# Substitutions in a nanobody against a FeoC domain-containing protein

The starting design is a nanobody modelled against a helical surface and neighbouring loops of the HTH-type FeoC domain-containing transcriptional regulator from Sutterella sp. AM11-39.

Target: MSLLMDIQDYLRRYGTATQPELAQQFRTTFEMVEMVAETLRTKGKVRFTKVLPACASGACSGSCAQTPKHDEGKRVPVRVYEWIGTKP

Starting design: QVQLVESGGGLVQAGGSLRLSCAASGFKGGLLISAWYRQAPGKEREWVAAISLSGGIIKYADSVKGRFTISRDNAKNTVYLQMNSLKPEDTAVYYCYVINERDYWGQGTQVTVSA

In silico complex, binder last:
């Protein structure tokens, strides 16, 4: 089964998924997920929204601007993909 | 019958350049997504670069940004990787990877960068 069909089927089945979720699920990179999702978007099957990662644990007790170095890498928007094609 | 044939690998001194080619045949449509991966001895295969069918979306691994350029020629169904400013760390077998109806891998071409 191709990565394209796997991601398409996953989104069709579950409705939405984040870019990191898809990368982990199919053991691929964020960049390859973006490439596949863009192909699906041009075919009218998927749309996306960019979302900035929230602070960890759901409760922010301090300034998120002082988070560790991985937050600097994680401040880049994360794409959330939504299935908008034909229903199953 | 689908085939991916890589070429252009070889031995080059650090600071040098090589251009890899991946010729695709037997595909009914275009190459929806094309990418290069590499694998150094004793390491896991690593994604290097990717390009969309239109060429409108191009992505690179951080380790090669500014040195490598991926491109494609849709008339020839061929994907290229121009590798400039090569470093010994770039030594690996380079694999072409294509997605359309299925995932396809080439056989690999050796790139060796001597100090």
């Amino acid at each position: 089964m191709s990565l394209l069909m796997d991601i398409q089927d996953y989104l069709r089945r579950y409705g939405t998924a984040t870019q990191p979720e898809l990368a982990q699920q199919f053991r691929t990179t964020f960049e390859m997920v973006e490439m596949v999702a863009e192909t699906l978007r041009t075919k009218g099957k998927v749309r996306f929204t960019k979302v900035l990662p929230a602070c960890a644990s759901g409760a922010c007790s301090g300034s998120c601007a002082q988070t560790p170095k991985h937050d600097e890498g994680k401040r880049v928007p994360v794409r959330v993909y939504e299935w908008i094609g034909t229903k199953p | 019958q689908v085939q991916l044939v890589e070429s252009g690998g070889g031995l080059v001194q650090a600071g040098g350049s090589l251009r890899l080619s991946c010729a695709a045949s037997g595909f009914k449509g275009g190459l929806l997504i094309s990418a290069w991966y590499r694998q150094a001895p004793g390491k896991e295969r690593e994604w290097v670069a990717a390009i969309s069918l239109s060429g409108g979306i191009i992505k690179y691994a951080d380790s090669v940004k500014g040195r490598f350029t991926i491109s494609r020629d849709n008339a020839k169904n061929t994907v290229y990787l121009q590798m400039n400013s090569l470093k010994p760390e770039d030594t690996a077998v380079y694999y072409c990877y294509v997605i359309n109806e299925r995932d396809y891998w080439g056989q690999g071409t050796q790139v060796t960068v001597s100090a």

Numbering is sequential along each chain, not by an antibody scheme. Binder Ile33, Ala35, Trp47, Ala50, Ile57 and Tyr97 surround target Met32 and Met35. Binder Lys59 forms a salt bridge with target Glu34, while CDR3 meets the target's N-terminus. All structures and effects on binding are a model's predictions, not measurements.

Each candidate alters the incumbent, the best design so far, and is compared with it.

## K59I/Y97S

Lys59 in CDR2 lies against target Glu31 and pairs with Glu34; Tyr97 in CDR3 covers target Met32. The candidate ranks far lower and cannot be placed reliably. Losing a complementary charge, an aromatic surface or both could be responsible.

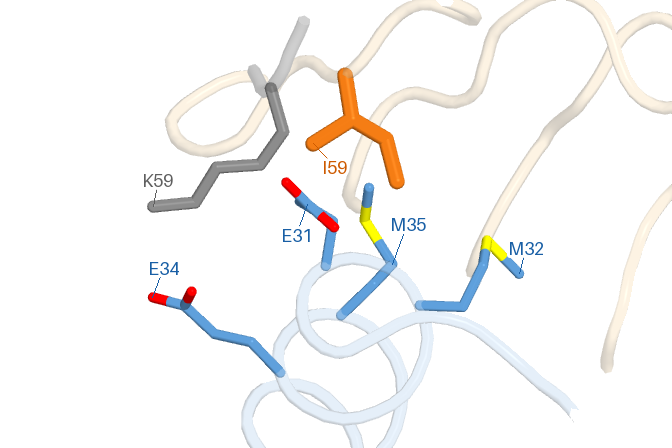
K59I beside target Glu31, Met32, Glu34 and Met35, with the old side chain gray, the new one orange and target residues blue. The close-ups each come from a single predicted structure, whose polar contacts are dashed; some don't hold up in repeat predictions, and the text doesn't count them.

## A50F/D103E

Ala50 in CDR2 contacts target Met35, and Asp103 in CDR3 rests against target Ser2 and hydrogen-bonds to the Leu3 backbone. This pair scores far below the incumbent, with no dependable pose. Phenylalanine may crowd the methionine, and glutamate may overreach the backbone.

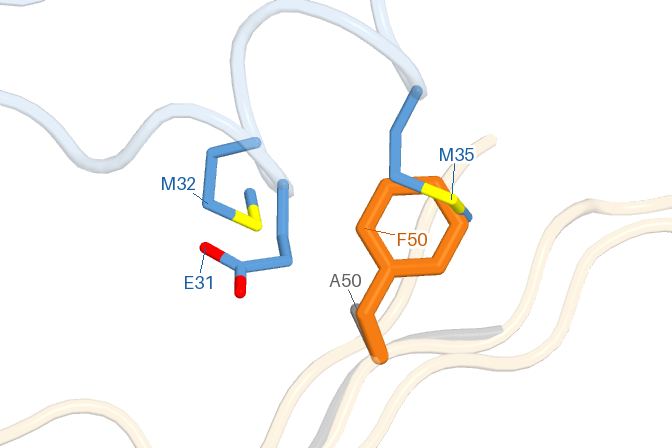
A50F, overlaid on the earlier pose, with target Glu31, Met32 and Met35.

## I33F/S52M

Ile33 in CDR1 sits against target Met35 and Val36, while Ser52 in CDR2 grazes Met35. The result ranks far worse, and its placement is uncertain. Both replacements are bulkier, suggesting limited room along this helix.

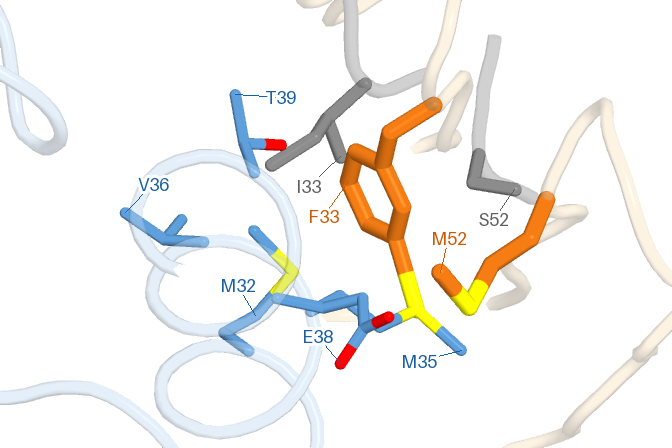
I33F/S52M near target Met35, Val36 and Glu38.

## L32Y/L53P

Leu32 in CDR1 brushes target Leu4; Leu53 in CDR2 has no consistent partner. The modelled interaction gets stronger, and this candidate becomes the incumbent. Tyr32 makes no lasting contact and Pro53 only skims target Thr39, but the backbones of binder Asn100 and Glu101 gain hydrogen bonds to target Ser2. The benefit may therefore be indirect, through loop shape.

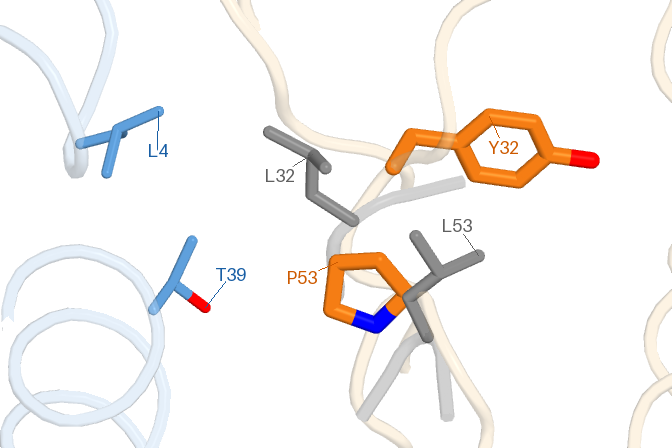
L32Y/L53P with target Leu4 and Thr39.

## I57S/I58V

In CDR2, Ile57 lies against target Met35 and Glu38, while Ile58 makes no regular contact. The candidate ranks higher, and both substitutions are kept. Ser57 hydrogen-bonds to Glu38, binder Lys59 gains a salt bridge to the same residue, and Val58 lightly meets Met35. A hydroxyl plausibly suits that carboxylate better than a hydrocarbon does.

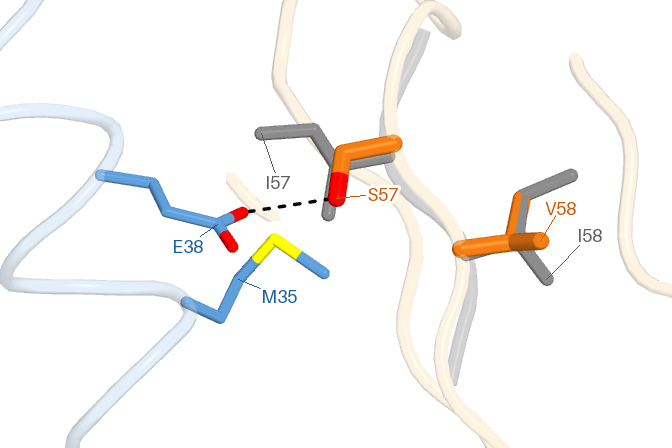
I57S/I58V beside target Met35 and Glu38.

## S52Y/E101K

Ser52 sits at the edge of target Met35, and Glu101 in CDR3 bonds to target Ser2 through its backbone. Changing them gives a far lower ranking. Lys101 keeps that bond, and Tyr52 and Ala50 settle against Met35. However, Tyr52 also presses on target Glu38, apparently displacing binder Ser57 and Lys59, which lose their bonds to it.

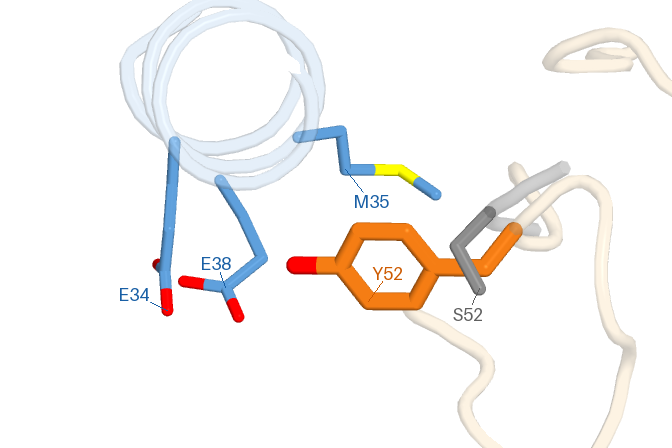
S52Y with target Glu34, Met35 and Glu38.

## I99N/D103S

In CDR3, Ile99 contacts target Leu3, and Asp103 holds that residue's backbone. The modelled interaction becomes much weaker. Asn99 touches target Leu3 and Leu4 and hydrogen-bonds to Ser2 and the Leu4 backbone, whereas Ser103 only grazes the N-terminus. The new bonds seemingly cannot replace a hydrophobic side chain and the aspartate's hold.

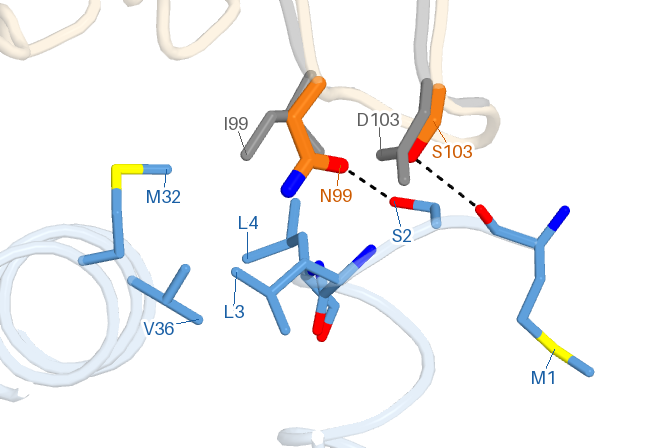
I99N/D103S near target Met1, Ser2, Leu3 and Leu4.

## G29A/R102S

Gly29 in CDR1 has no stable target contact, and Arg102 in CDR3 just reaches target Ser2. The ranking is essentially unchanged, so the incumbent stays. Ala29 and Ser102 are equally peripheral, which probably explains the tolerance.

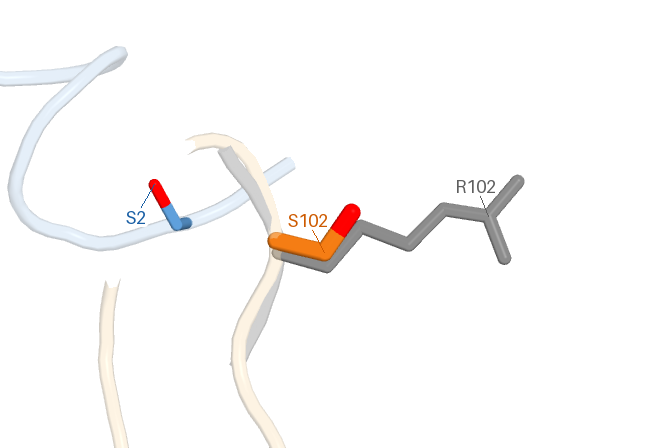
R102S beside target Ser2.

## I51G/S52N

Ile51 and Ser52 in CDR2 both touch target Met35 lightly. This candidate scores below the incumbent. Gly51 and Asn52 keep those light contacts, so the interface offers no explanation, although glycine might loosen the binder's strand.

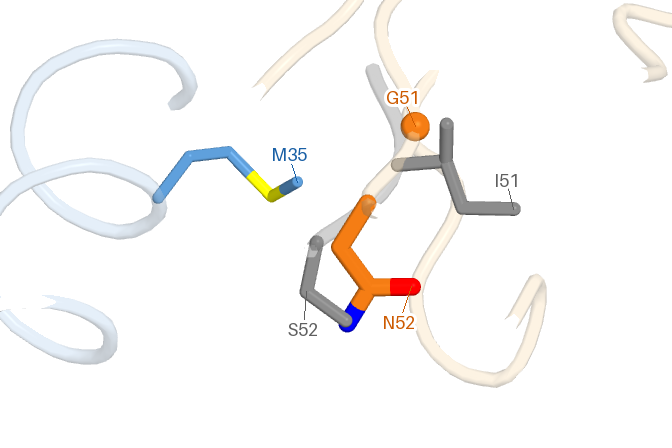
I51G/S52N next to target Met35.

## A50Y/S57F

Ala50 now skims target Met32 and Met35, and Ser57 bonds to target Glu38. With aromatics at both positions, the design ranks far worse and finds no trustworthy pose. Phenylalanine lacks serine's hydroxyl, and tyrosine may not fit beside the methionines.

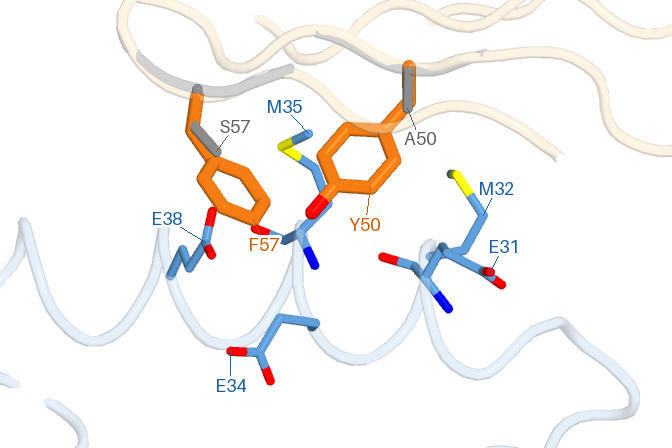
A50Y/S57F, overlaid on the earlier pose, with target Met32, Met35 and Glu38.

## A50L/S52V

These substitutions replace two small CDR2 residues bordering target Met35. The candidate scores far below the incumbent, its position unresolved. Even aliphatic side chains may be too bulky here, however well their chemistry matches methionine.

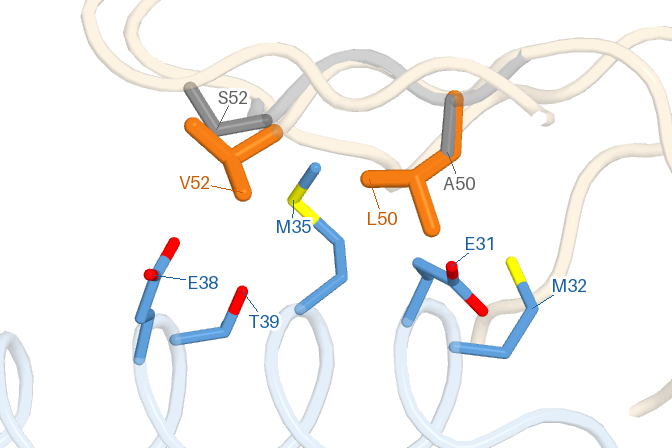
A50L/S52V, overlaid on the earlier pose, with target Met32, Met35 and Glu38.

## A50K/D103T

Ala50 borders target Met32 and Met35, while Asp103 engages target Ser2 and Leu3. The ranking falls sharply, and no convincing complex emerges. Lysine would bring length and charge to a hydrophobic patch, and threonine lacks the carboxylate that suits a backbone amide.

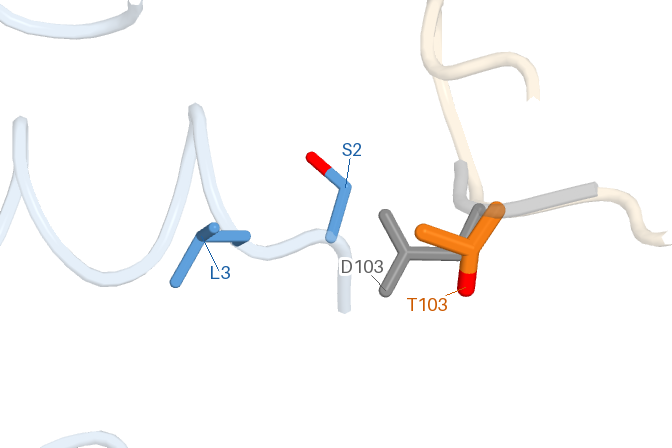
D103T, overlaid on the earlier pose, with target Ser2 and Leu3.

## L31P/N100A

Leu31 in CDR1 has no persistent partner; Asn100 in CDR3 bonds to target Ser2 through its backbone. This candidate ranks far higher and becomes the incumbent. Ala100 retains the bond, binder Glu101 loses its own, and Pro31 makes no regular contact. These contacts do not explain the gain, though proline may stiffen CDR1.

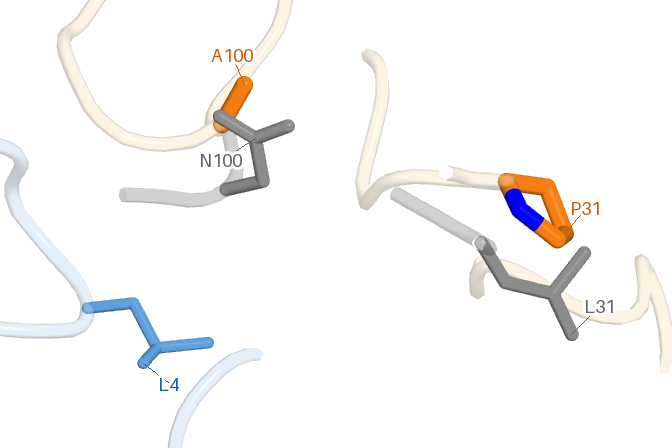
L31P/N100A with target Leu4.

## A35Y/V58A

Ala35 in CDR1 sits against target Met32, and Val58 brushes target Met35. The pair ranks far lower, without a reliable binding mode. Tyrosine probably overfills the space that alanine leaves for Met32, although Ala58 may contribute.

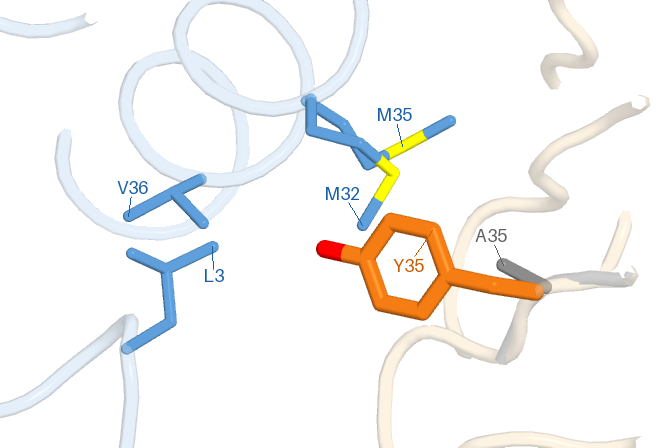
A35Y, overlaid on the earlier pose, with target Leu3, Met32, Met35 and Val36.

## S57T/Y97W

Ser57 hydrogen-bonds to target Glu38, and Tyr97 covers target Met32. The modelled interaction weakens greatly. Trp97 reaches target Leu3 as well as Met32, but Thr57 merely grazes Met35, and neither it nor binder Lys59 bonds to Glu38. Either larger residue might shift the binder away from that glutamate.

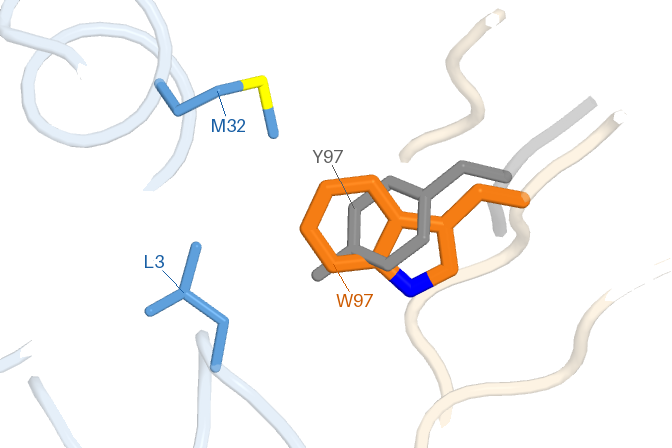
Y97W beside target Leu3 and Met32.

## P53K/R102K

Pro53 lightly meets target Thr39, as Arg102 does target Ser2. The candidate scores far below the incumbent. Lys53 finds no consistent partner, and Lys102 remains marginal. Binder Tyr32 gains target Leu4, Thr39 and Lys43, but Ile33 loses Thr39 and Ala100 its bond to Ser2. Since position 102 tolerated serine, loop rearrangement after losing proline is the likelier cause.

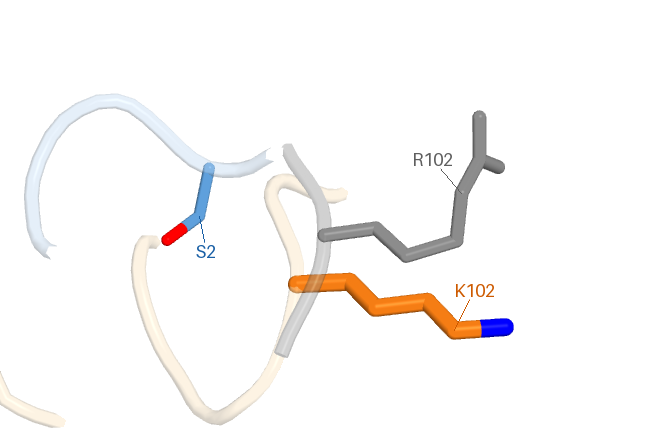
R102K beside target Ser2.

## I33L/P53G

Ile33 spans target Met35, Val36 and Thr39, with Pro53 also near Thr39. This variant ranks far worse. Leu33 exchanges Thr39 for target Met32, Gly53 loses contact, and binder Ser57 and Lys59 both release target Glu38. Altered branching or a more flexible CDR2 could account for the shift.

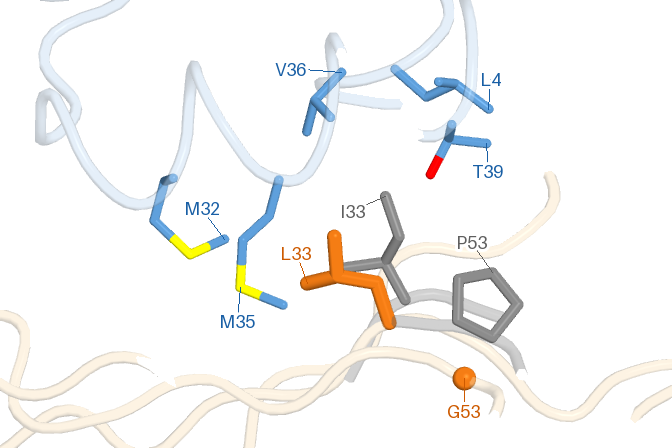
I33L/P53G with target Met32, Met35, Val36 and Thr39.

## What the target wants from a binder

The best design carries L31P/L32Y/L53P/I57S/I58V/N100A. It ranks far above the start, with a confidently predicted interface.

Final design: QVQLVESGGGLVQAGGSLRLSCAASGFKGGPYISAWYRQAPGKEREWVAAISPSGGSVKYADSVKGRFTISRDNAKNTVYLQMNSLKPEDTAVYYCYVIAERDYWGQGTQVTVSA

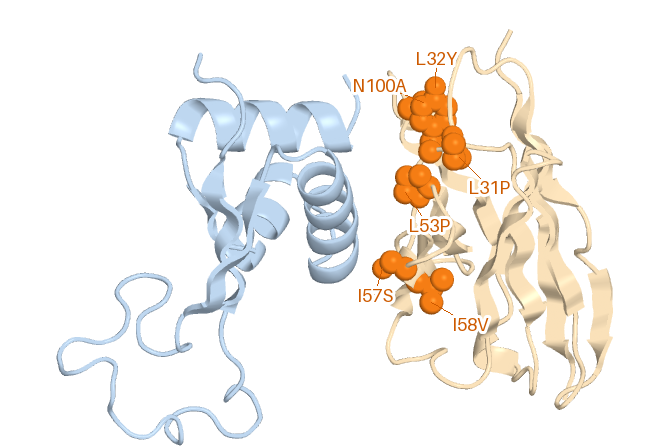
The final complex, with the target pale blue, the binder pale orange and side chains that differ from the start as orange spheres.

Because substitutions came in pairs, individual preferences remain inferences. The predictions favor a close hydrophobic fit around target Met32, Met35 and Val36, supplied by binder Ile33, Ala35, Tyr97 and framework Trp47, which also meets target Thr29 and Glu31. Target Glu38 is best served by a small hydroxyl at binder position 57 and a positive charge at 59. At the target's N-terminus, the predictions favor hydrophobic Ile99 against Leu3 and Leu4, Asp103 bonded to the Leu3 backbone, and the Ala100 backbone bonded to Ser2. Prolines at binder positions 31 and 53 accompany gains, perhaps by shaping the loops.

The main things to avoid are extra bulk at binder positions 35, 50 and 52, replacement of Ile33 or Asp103, and new contacts that come at the expense of the bonds to target Glu38.